# Fitting a nanobody to the surface of glutaredoxin 1

A protein surface that mixes hydrocarbon with charged and polar groups poses a chemical problem. Covering the hydrocarbon is favorable, but polar groups stripped of water need new partners. Glutaredoxin 1 from Pseudomonadota presented such a surface, formed by helices, loops and its C-terminal tail.

Target sequence: MKVIRWILGRLIILLDFMFSPKPILRDKTSQDLVNTITNRYKLYQYYACPFCVKVRRFLRKESINIEFIDAKDEFHKKDLTQNGGMLKVPCLRVGSKKNQVKWIYESNEIINFISKEIKSI

Starting nanobody: EVQLVESGGGLVQPGGSLRLSCAASGFNFDENNISWVRQAPGKGLEWVATILAPENETDYVDSVKGRFTISRDNAKKSLYLQMNSLRAEDTAVYYCAKLILLRTGIEVAYRGQGTLVTVSS

Structure prediction before any mutation:
Amino acid sequence: MKVIRWILGRLIILLDFMFSPKPILRDKTSQDLVNTITNRYKLYQYYACPFCVKVRRFLRKESINIEFIDAKDEFHKKDLTQNGGMLKVPCLRVGSKKNQVKWIYESNEIINFISKEIKSI
Amino acid sequence: EVQLVESGGGLVQPGGSLRLSCAASGFNFDENNISWVRQAPGKGLEWVATILAPENETDYVDSVKGRFTISRDNAKKSLYLQMNSLRAEDTAVYYCAKLILLRTGIEVAYRGQGTLVTVSS
Repeated sequence: MKVIRWILGRLIILLDFMFSPKPILRDKTSQDLVNTITNRYKLYQYYACPFCVKVRRFLRKESINIEFIDAKDEFHKKDLTQNGGMLKVPCLRVGSKKNQVKWIYESNEIINFISKEIKSI
Repeated sequence: EVQLVESGGGLVQPGGSLRLSCAASGFNFDENNISWVRQAPGKGLEWVATILAPENETDYVDSVKGRFTISRDNAKKSLYLQMNSLRAEDTAVYYCAKLILLRTGIEVAYRGQGTLVTVSS
């Protein structure tokens, strides 16, 4: 099963590369405000996870550059489990202050949250 | 009914300081990003500064960085703009505003009547 999942993961990555979405172009002020909002975001993810790819494609399309956190790394795995509440990706970490951090699971919920946040600047 | 009421404008000499205030009501102020925009005589609206909710992260247009400070008091539902080292080009009507990101760029969803700042010898 692990070999089959690995092969499917490589196929997903290949298809994502071949059909990469075109990023939106914004004027400088608009992009600066988007960046200010999204600088608070970190995405815990696995590179070949289909739901993580879905989120990364949305981010690319919307010209959003955020830190990607590899949830297979033991330190980040522990951080996600203990602070986020469960070892599940994709997970969006929102915030910079420890007691005000939000953890948002599920790819569709992540996309909807980011869309709402950048629309209502 | 959303209300934003600006105050604190006036006449100052170059190098002087002013503190603008904005009283907000009719929406959940604590959960919303709020901005200052300005309109110089004969010019369009220019974005000045934004403060994000809930962490109070800030961003400024390059021309006012290091001179202006945006802040908020959620208990008083008030937004502030401390303006130091004022220059003649800062002369404008200043508006407290809620912004929205459209495909054509940033638009003002709500604003107040504005407060006039005149920087003149």

Every structure and effect on binding described here came from computation, not experiment. Residues are numbered sequentially along each chain, without an antibody numbering scheme. Each round made one replacement in the running best, initially the starting nanobody, within its binding loops (CDR1, CDR2 and CDR3).

## The target's tail and the edge of its helix

Round 1 made I100Y in CDR3, where isoleucine had rested against target K119. With this replacement engineered in, the target was predicted to find the binder an essentially unchanged partner, so I100 stayed. Tyrosine lay against target S120 instead, apparently trading one contact for another of similar value.

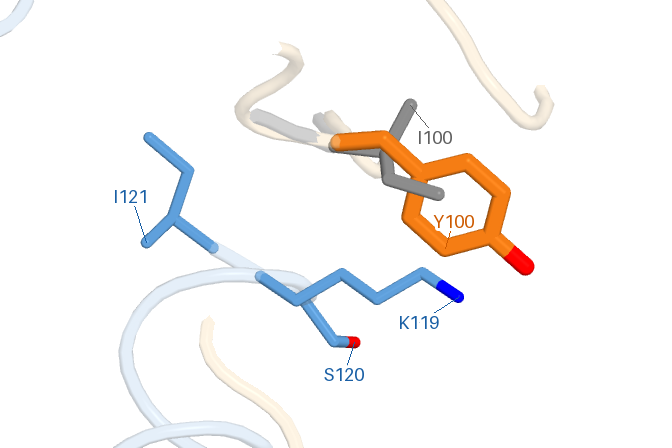
I100Y, with the old side chain gray, the new one orange, and target K119, S120 and I121 blue. Each close-up shows one of several predicted models, with close polar atoms joined by dashes; the text goes by what most predictions agree on, which may be fewer bonds.

Round 2 made E57V in CDR2, where glutamate had touched target R40 and hydrogen-bonded to target S96. For this variant, binding was expected to be stronger than the running best's, and V57 was carried forward. Valine only grazed target T36 and R40, so new contacts did not explain the gain. Perhaps partly burying the glutamate had cost more than its hydrogen bond repaid.

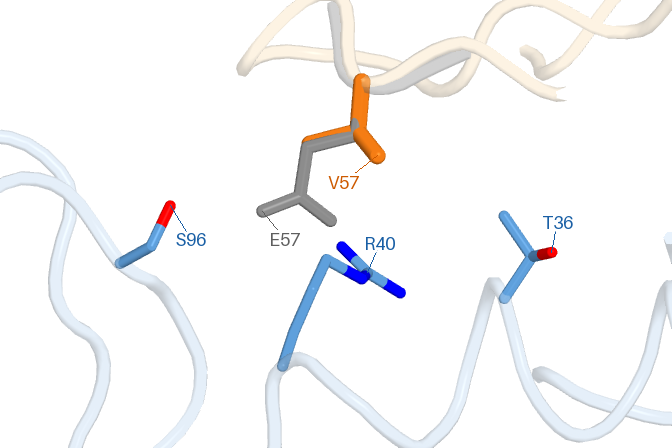
E57V beside target T36, R40 and S96.

Round 3 made L99I in CDR3, at a leucine lying against target I121. The modelled outcome was a complex of about the same stability, and L99 remained. Isoleucine kept that contact and made a backbone hydrogen bond to the same residue, while gains and losses nearby may have cancelled.

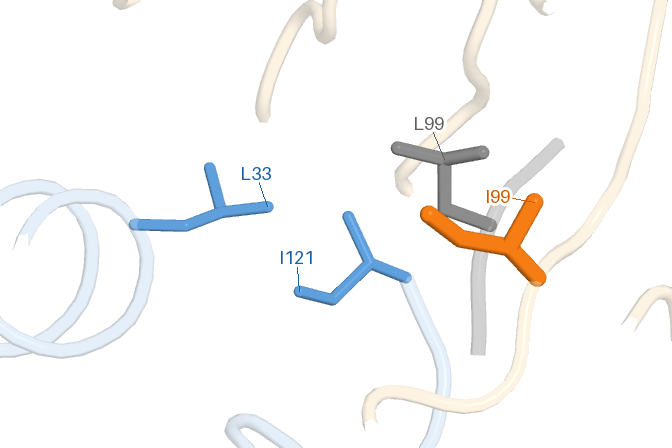
L99I near target L33 and I121.

## Along the helix face and beside the tail

Round 4 made I106N in CDR3, where isoleucine had covered target T29, S30 and L33. The target was predicted to find this binder a far looser partner, and the replacement was dropped. The variant could not be placed reliably, but a polar amide was plausibly a poor substitute for hydrocarbon against this helix.

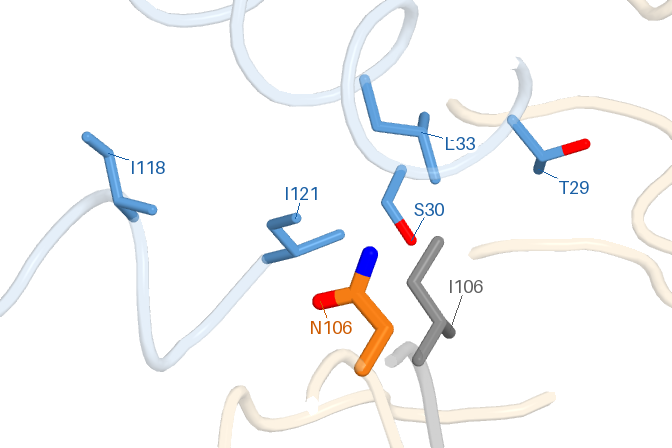
I106N laid onto the earlier design's pose, with target T29, S30, L33, I118 and I121.

Round 5 made L101K in CDR3. Leucine had nestled among target R26, I118, K119 and I121, its backbone hydrogen-bonded to that of K119. Binding was expected to be far weaker than the running best's, so L101 stayed. No dependable binding geometry emerged. Lysine may have forced a positive charge among nonpolar side chains flanked by basic ones.

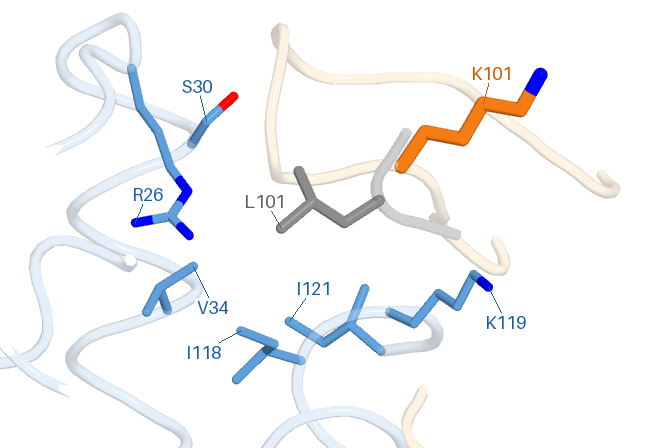
L101K among target R26, V34, I118, K119 and I121.

Round 6 made L99N, again replacing the leucine beside target I121. The computed outcome was a destabilized complex, and the variant was set aside. Asparagine made a backbone hydrogen bond to target I121 but lost the packing there, and neighboring contacts shifted. Since isoleucine had been tolerated, nonpolar contact probably mattered at this position.

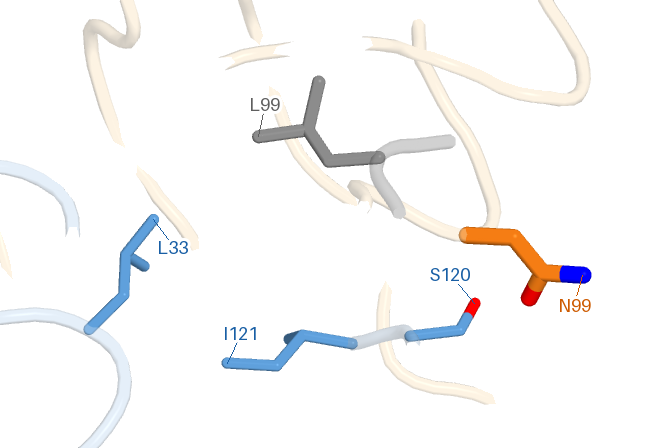
L99N near target L33, S120 and I121.

Round 7 made L52Y in CDR2, where leucine had sat against target T36, I37 and R40. With tyrosine engineered in, the target was predicted to find a much looser partner, so L52 remained. The variant's placement was uncertain. One possibility was that tyrosine's hydroxyl tip found neither room nor a partner against the helix.

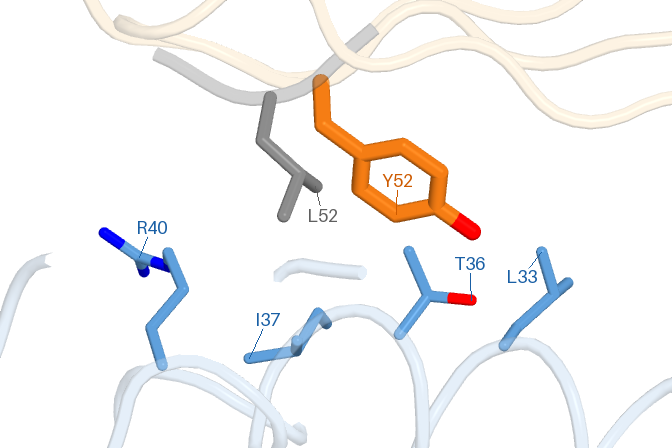
L52Y beside target L33, T36, I37 and R40.

Round 8 made D59Q in CDR2, at an aspartate that touched and hydrogen-bonded to target T36. Expected binding was on par with the running best's, and D59 stayed. Glutamine preserved both interactions, suggesting that hydrogen bonding here did not require a negative charge.

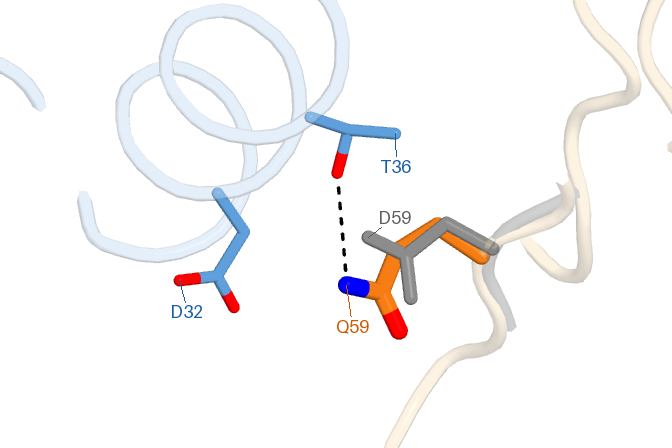
D59Q beside target D32 and T36.

Round 9 made I106S, returning to the isoleucine over target T29, S30 and L33. The predicted outcome was a less stable complex, so I106 was retained. Serine hydrogen-bonded to target S30, and binder T104 gained a backbone bond to target D27. As with asparagine, a polar side chain apparently could not make up for lost nonpolar packing.

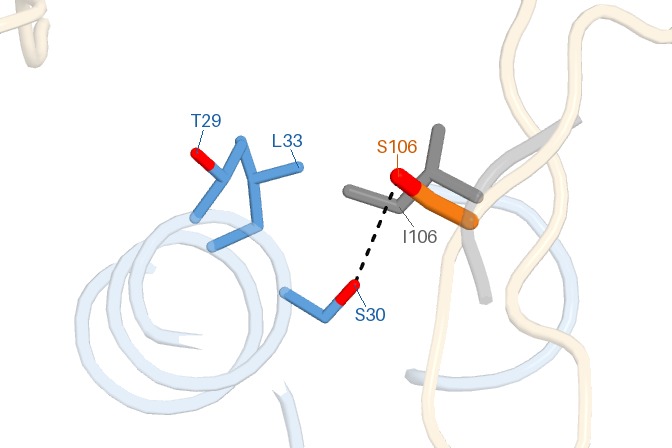
I106S against target T29, S30 and L33.

## Around the target's C-terminus

Round 10 made N33V in CDR1, where asparagine had touched target I121. The target was predicted to find this binder a looser partner, and N33 stayed. Valine kept the contact, and binder L99 gained a backbone bond to target I121, so the contacts did not explain the decline. A polar side chain may simply have suited the chain's end better.

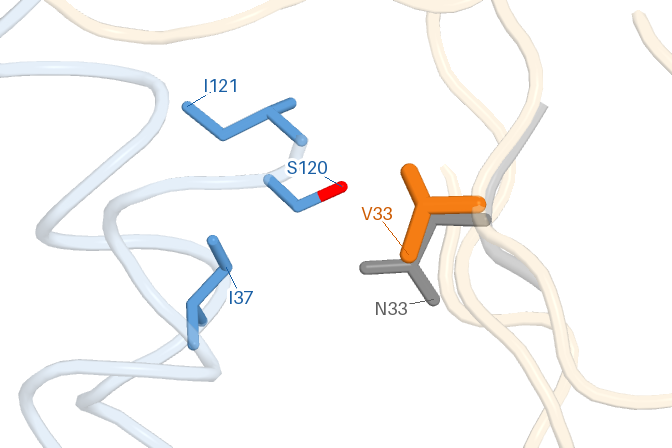
N33V near target I37, S120 and I121.

Round 11 made L101F, at the leucine surrounded by target R26, I118, K119 and I121. For this variant, binding was expected to be much weaker than the running best's, and it was discarded. Its position on the target could not be established. Phenylalanine is also nonpolar, so the difficulty probably lay in its larger, rigid ring.

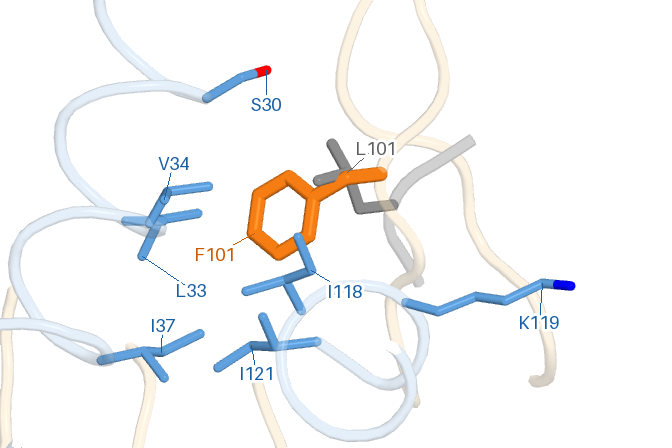
L101F among target L33, V34, I37, I118, K119 and I121.

Round 12 made L101H, replacing the same leucine against the target's tail. The computed outcome was a greatly destabilized complex, and L101 again remained. Histidine kept the backbone bond to target K119, touched target V34, K119 and I121, and hydrogen-bonded to target S30 and the I118 backbone. Those bonds may not have repaid the burial of a polar ring. Together, the variants suggested a site selective for both shape and hydrophobicity.

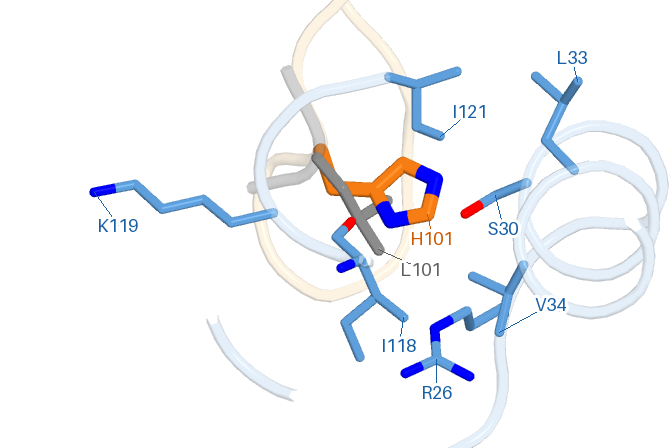
L101H among target S30, V34, I118, K119 and I121.

## The helix and its neighboring loops

Round 13 made L52F, at the leucine against target T36, I37 and R40. The target was predicted to find the binder a roughly unchanged partner, so L52 stayed. Phenylalanine covered target L33, T36 and I37, while binder T50, D59 and I106 lost some helix packing. Tolerance of this ring pointed to the hydroxyl as tyrosine's likely liability.

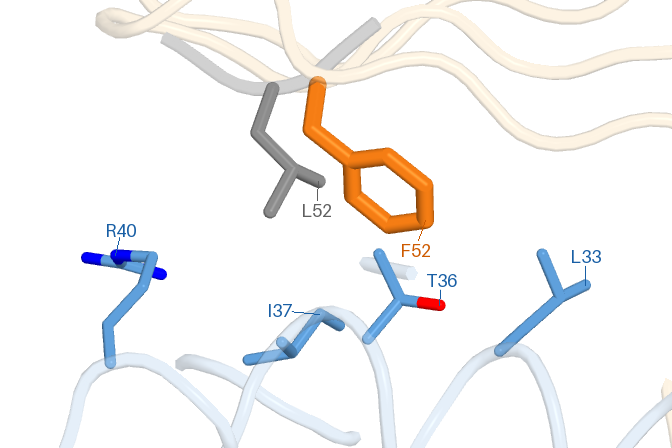
L52F beside target L33, T36, I37 and R40.

Round 14 made G105S in CDR3, where glycine had only brushed target S30. Binding was expected to match the running best's, and G105 was retained. Serine's contact was equally faint. Binder T104 reached target L25 and R26, and the binder's I106 backbone bonded to target S30, without evident benefit.

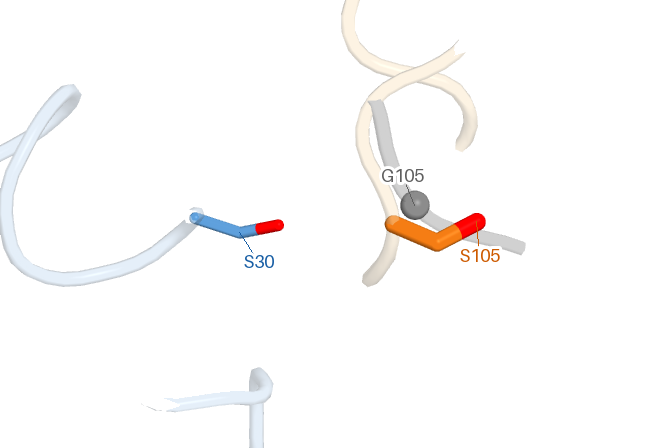
G105S near target S30.

Round 15 made G105Q at the same glycine near target S30. The modelled outcome left stability about unchanged, and the running best stood. Glutamine also just skimmed that residue, while binder T104 met target I24, L25 and R26. Side chains here probably faced mostly toward solvent.

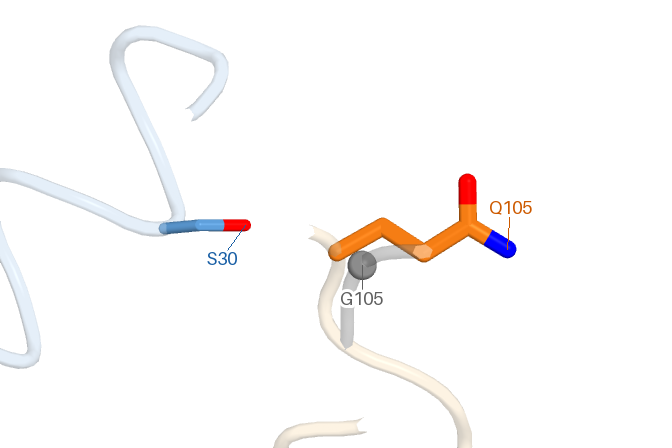
G105Q near target S30.

Round 16 made P54A in CDR2, where proline had scarcely reached target Q100. With alanine engineered in, the target was predicted to find a tighter partner, and A54 joined V57 in the running best. Alanine only grazed target R40, but binder N33 gained a hydrogen bond to the target's I121 backbone and binder E55 met target K97, while binder L99 lost its packing. Removing proline's backbone constraint may have let the binder settle differently.

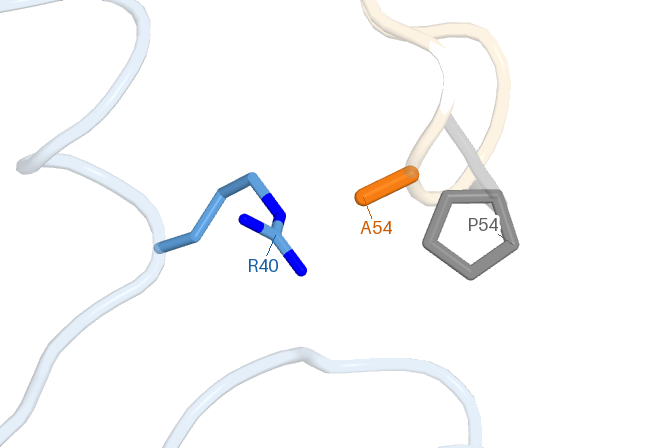
P54A near target R40.

Round 17 made E55Q in CDR2. Glutamate had formed a salt bridge with target R40, touched target G95 and K97, and hydrogen-bonded to the target's S96 side chain and S96 and K97 backbones. Binding was expected to be weaker than the running best's, so E55 stayed. Glutamine held no lasting contact despite its similar size, suggesting that charge had anchored the network.

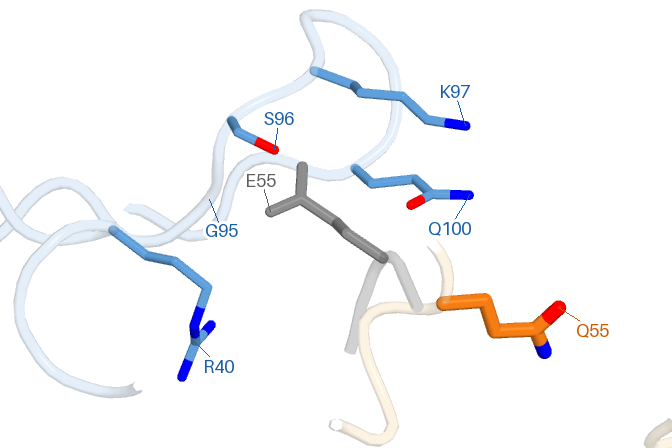
E55Q near target R40, G95, S96, K97 and Q100.

Round 18 made L102G in CDR3, at a leucine with no persistent target contact. The predicted outcome was an essentially unchanged complex, and L102 remained. Glycine made no lasting contact either, so this side chain probably contributed little to the interface.

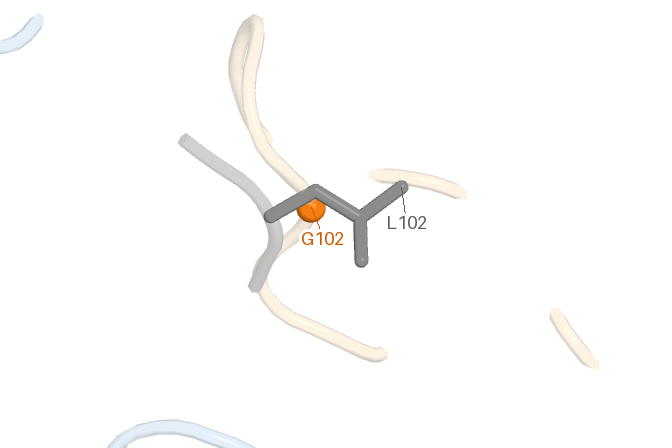
L102G, with no target residue close enough to be drawn.

## The interface as a whole

The overall best design carried E57V and P54A. It was predicted to bind far better than the start, with moderate confidence in the modelled interface.

Final sequence: EVQLVESGGGLVQPGGSLRLSCAASGFNFDENNISWVRQAPGKGLEWVATILAAENVTDYVDSVKGRFTISRDNAKKSLYLQMNSLRAEDTAVYYCAKLILLRTGIEVAYRGQGTLVTVSS

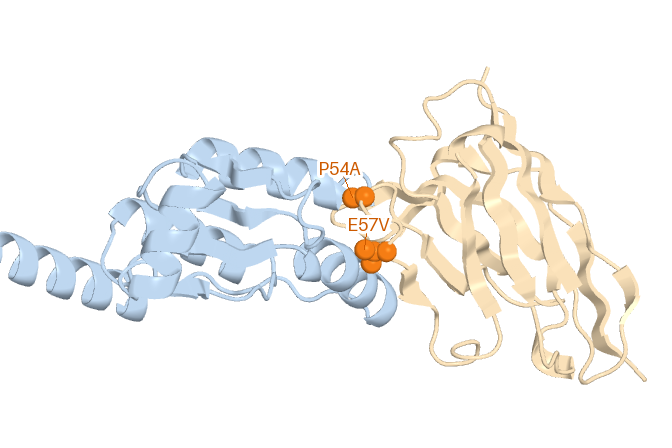
The final complex, with the target pale blue, the binder pale orange, and the E57V and P54A side chains as orange spheres.

The predictions favored a nonpolar center. On the binder, that meant leucine at 101 against target I118 and I121, isoleucine at 106 over target T29, S30 and L33, and leucine or phenylalanine at 52 against target T36 and I37. Leucine or isoleucine suited position 99.

Around this center, they favored polar partners: binder E55 for target R40 and the S96 loop, binder N33 for the tail's backbone, and aspartate or glutamine at binder 59 for target T36. Binder W47 and T50 also covered target L33, and binder D62 and R103 formed salt bridges with target K28 and E62, respectively, though these positions were not varied.

The predictions argued against lysine, phenylalanine or histidine at binder 101, small polar residues at 99 or 106, tyrosine at 52, valine at 33, and loss of charge at 55. They favored keeping those positions intact, with alanine at 54 and valine at 57, where the binder touched the target only lightly.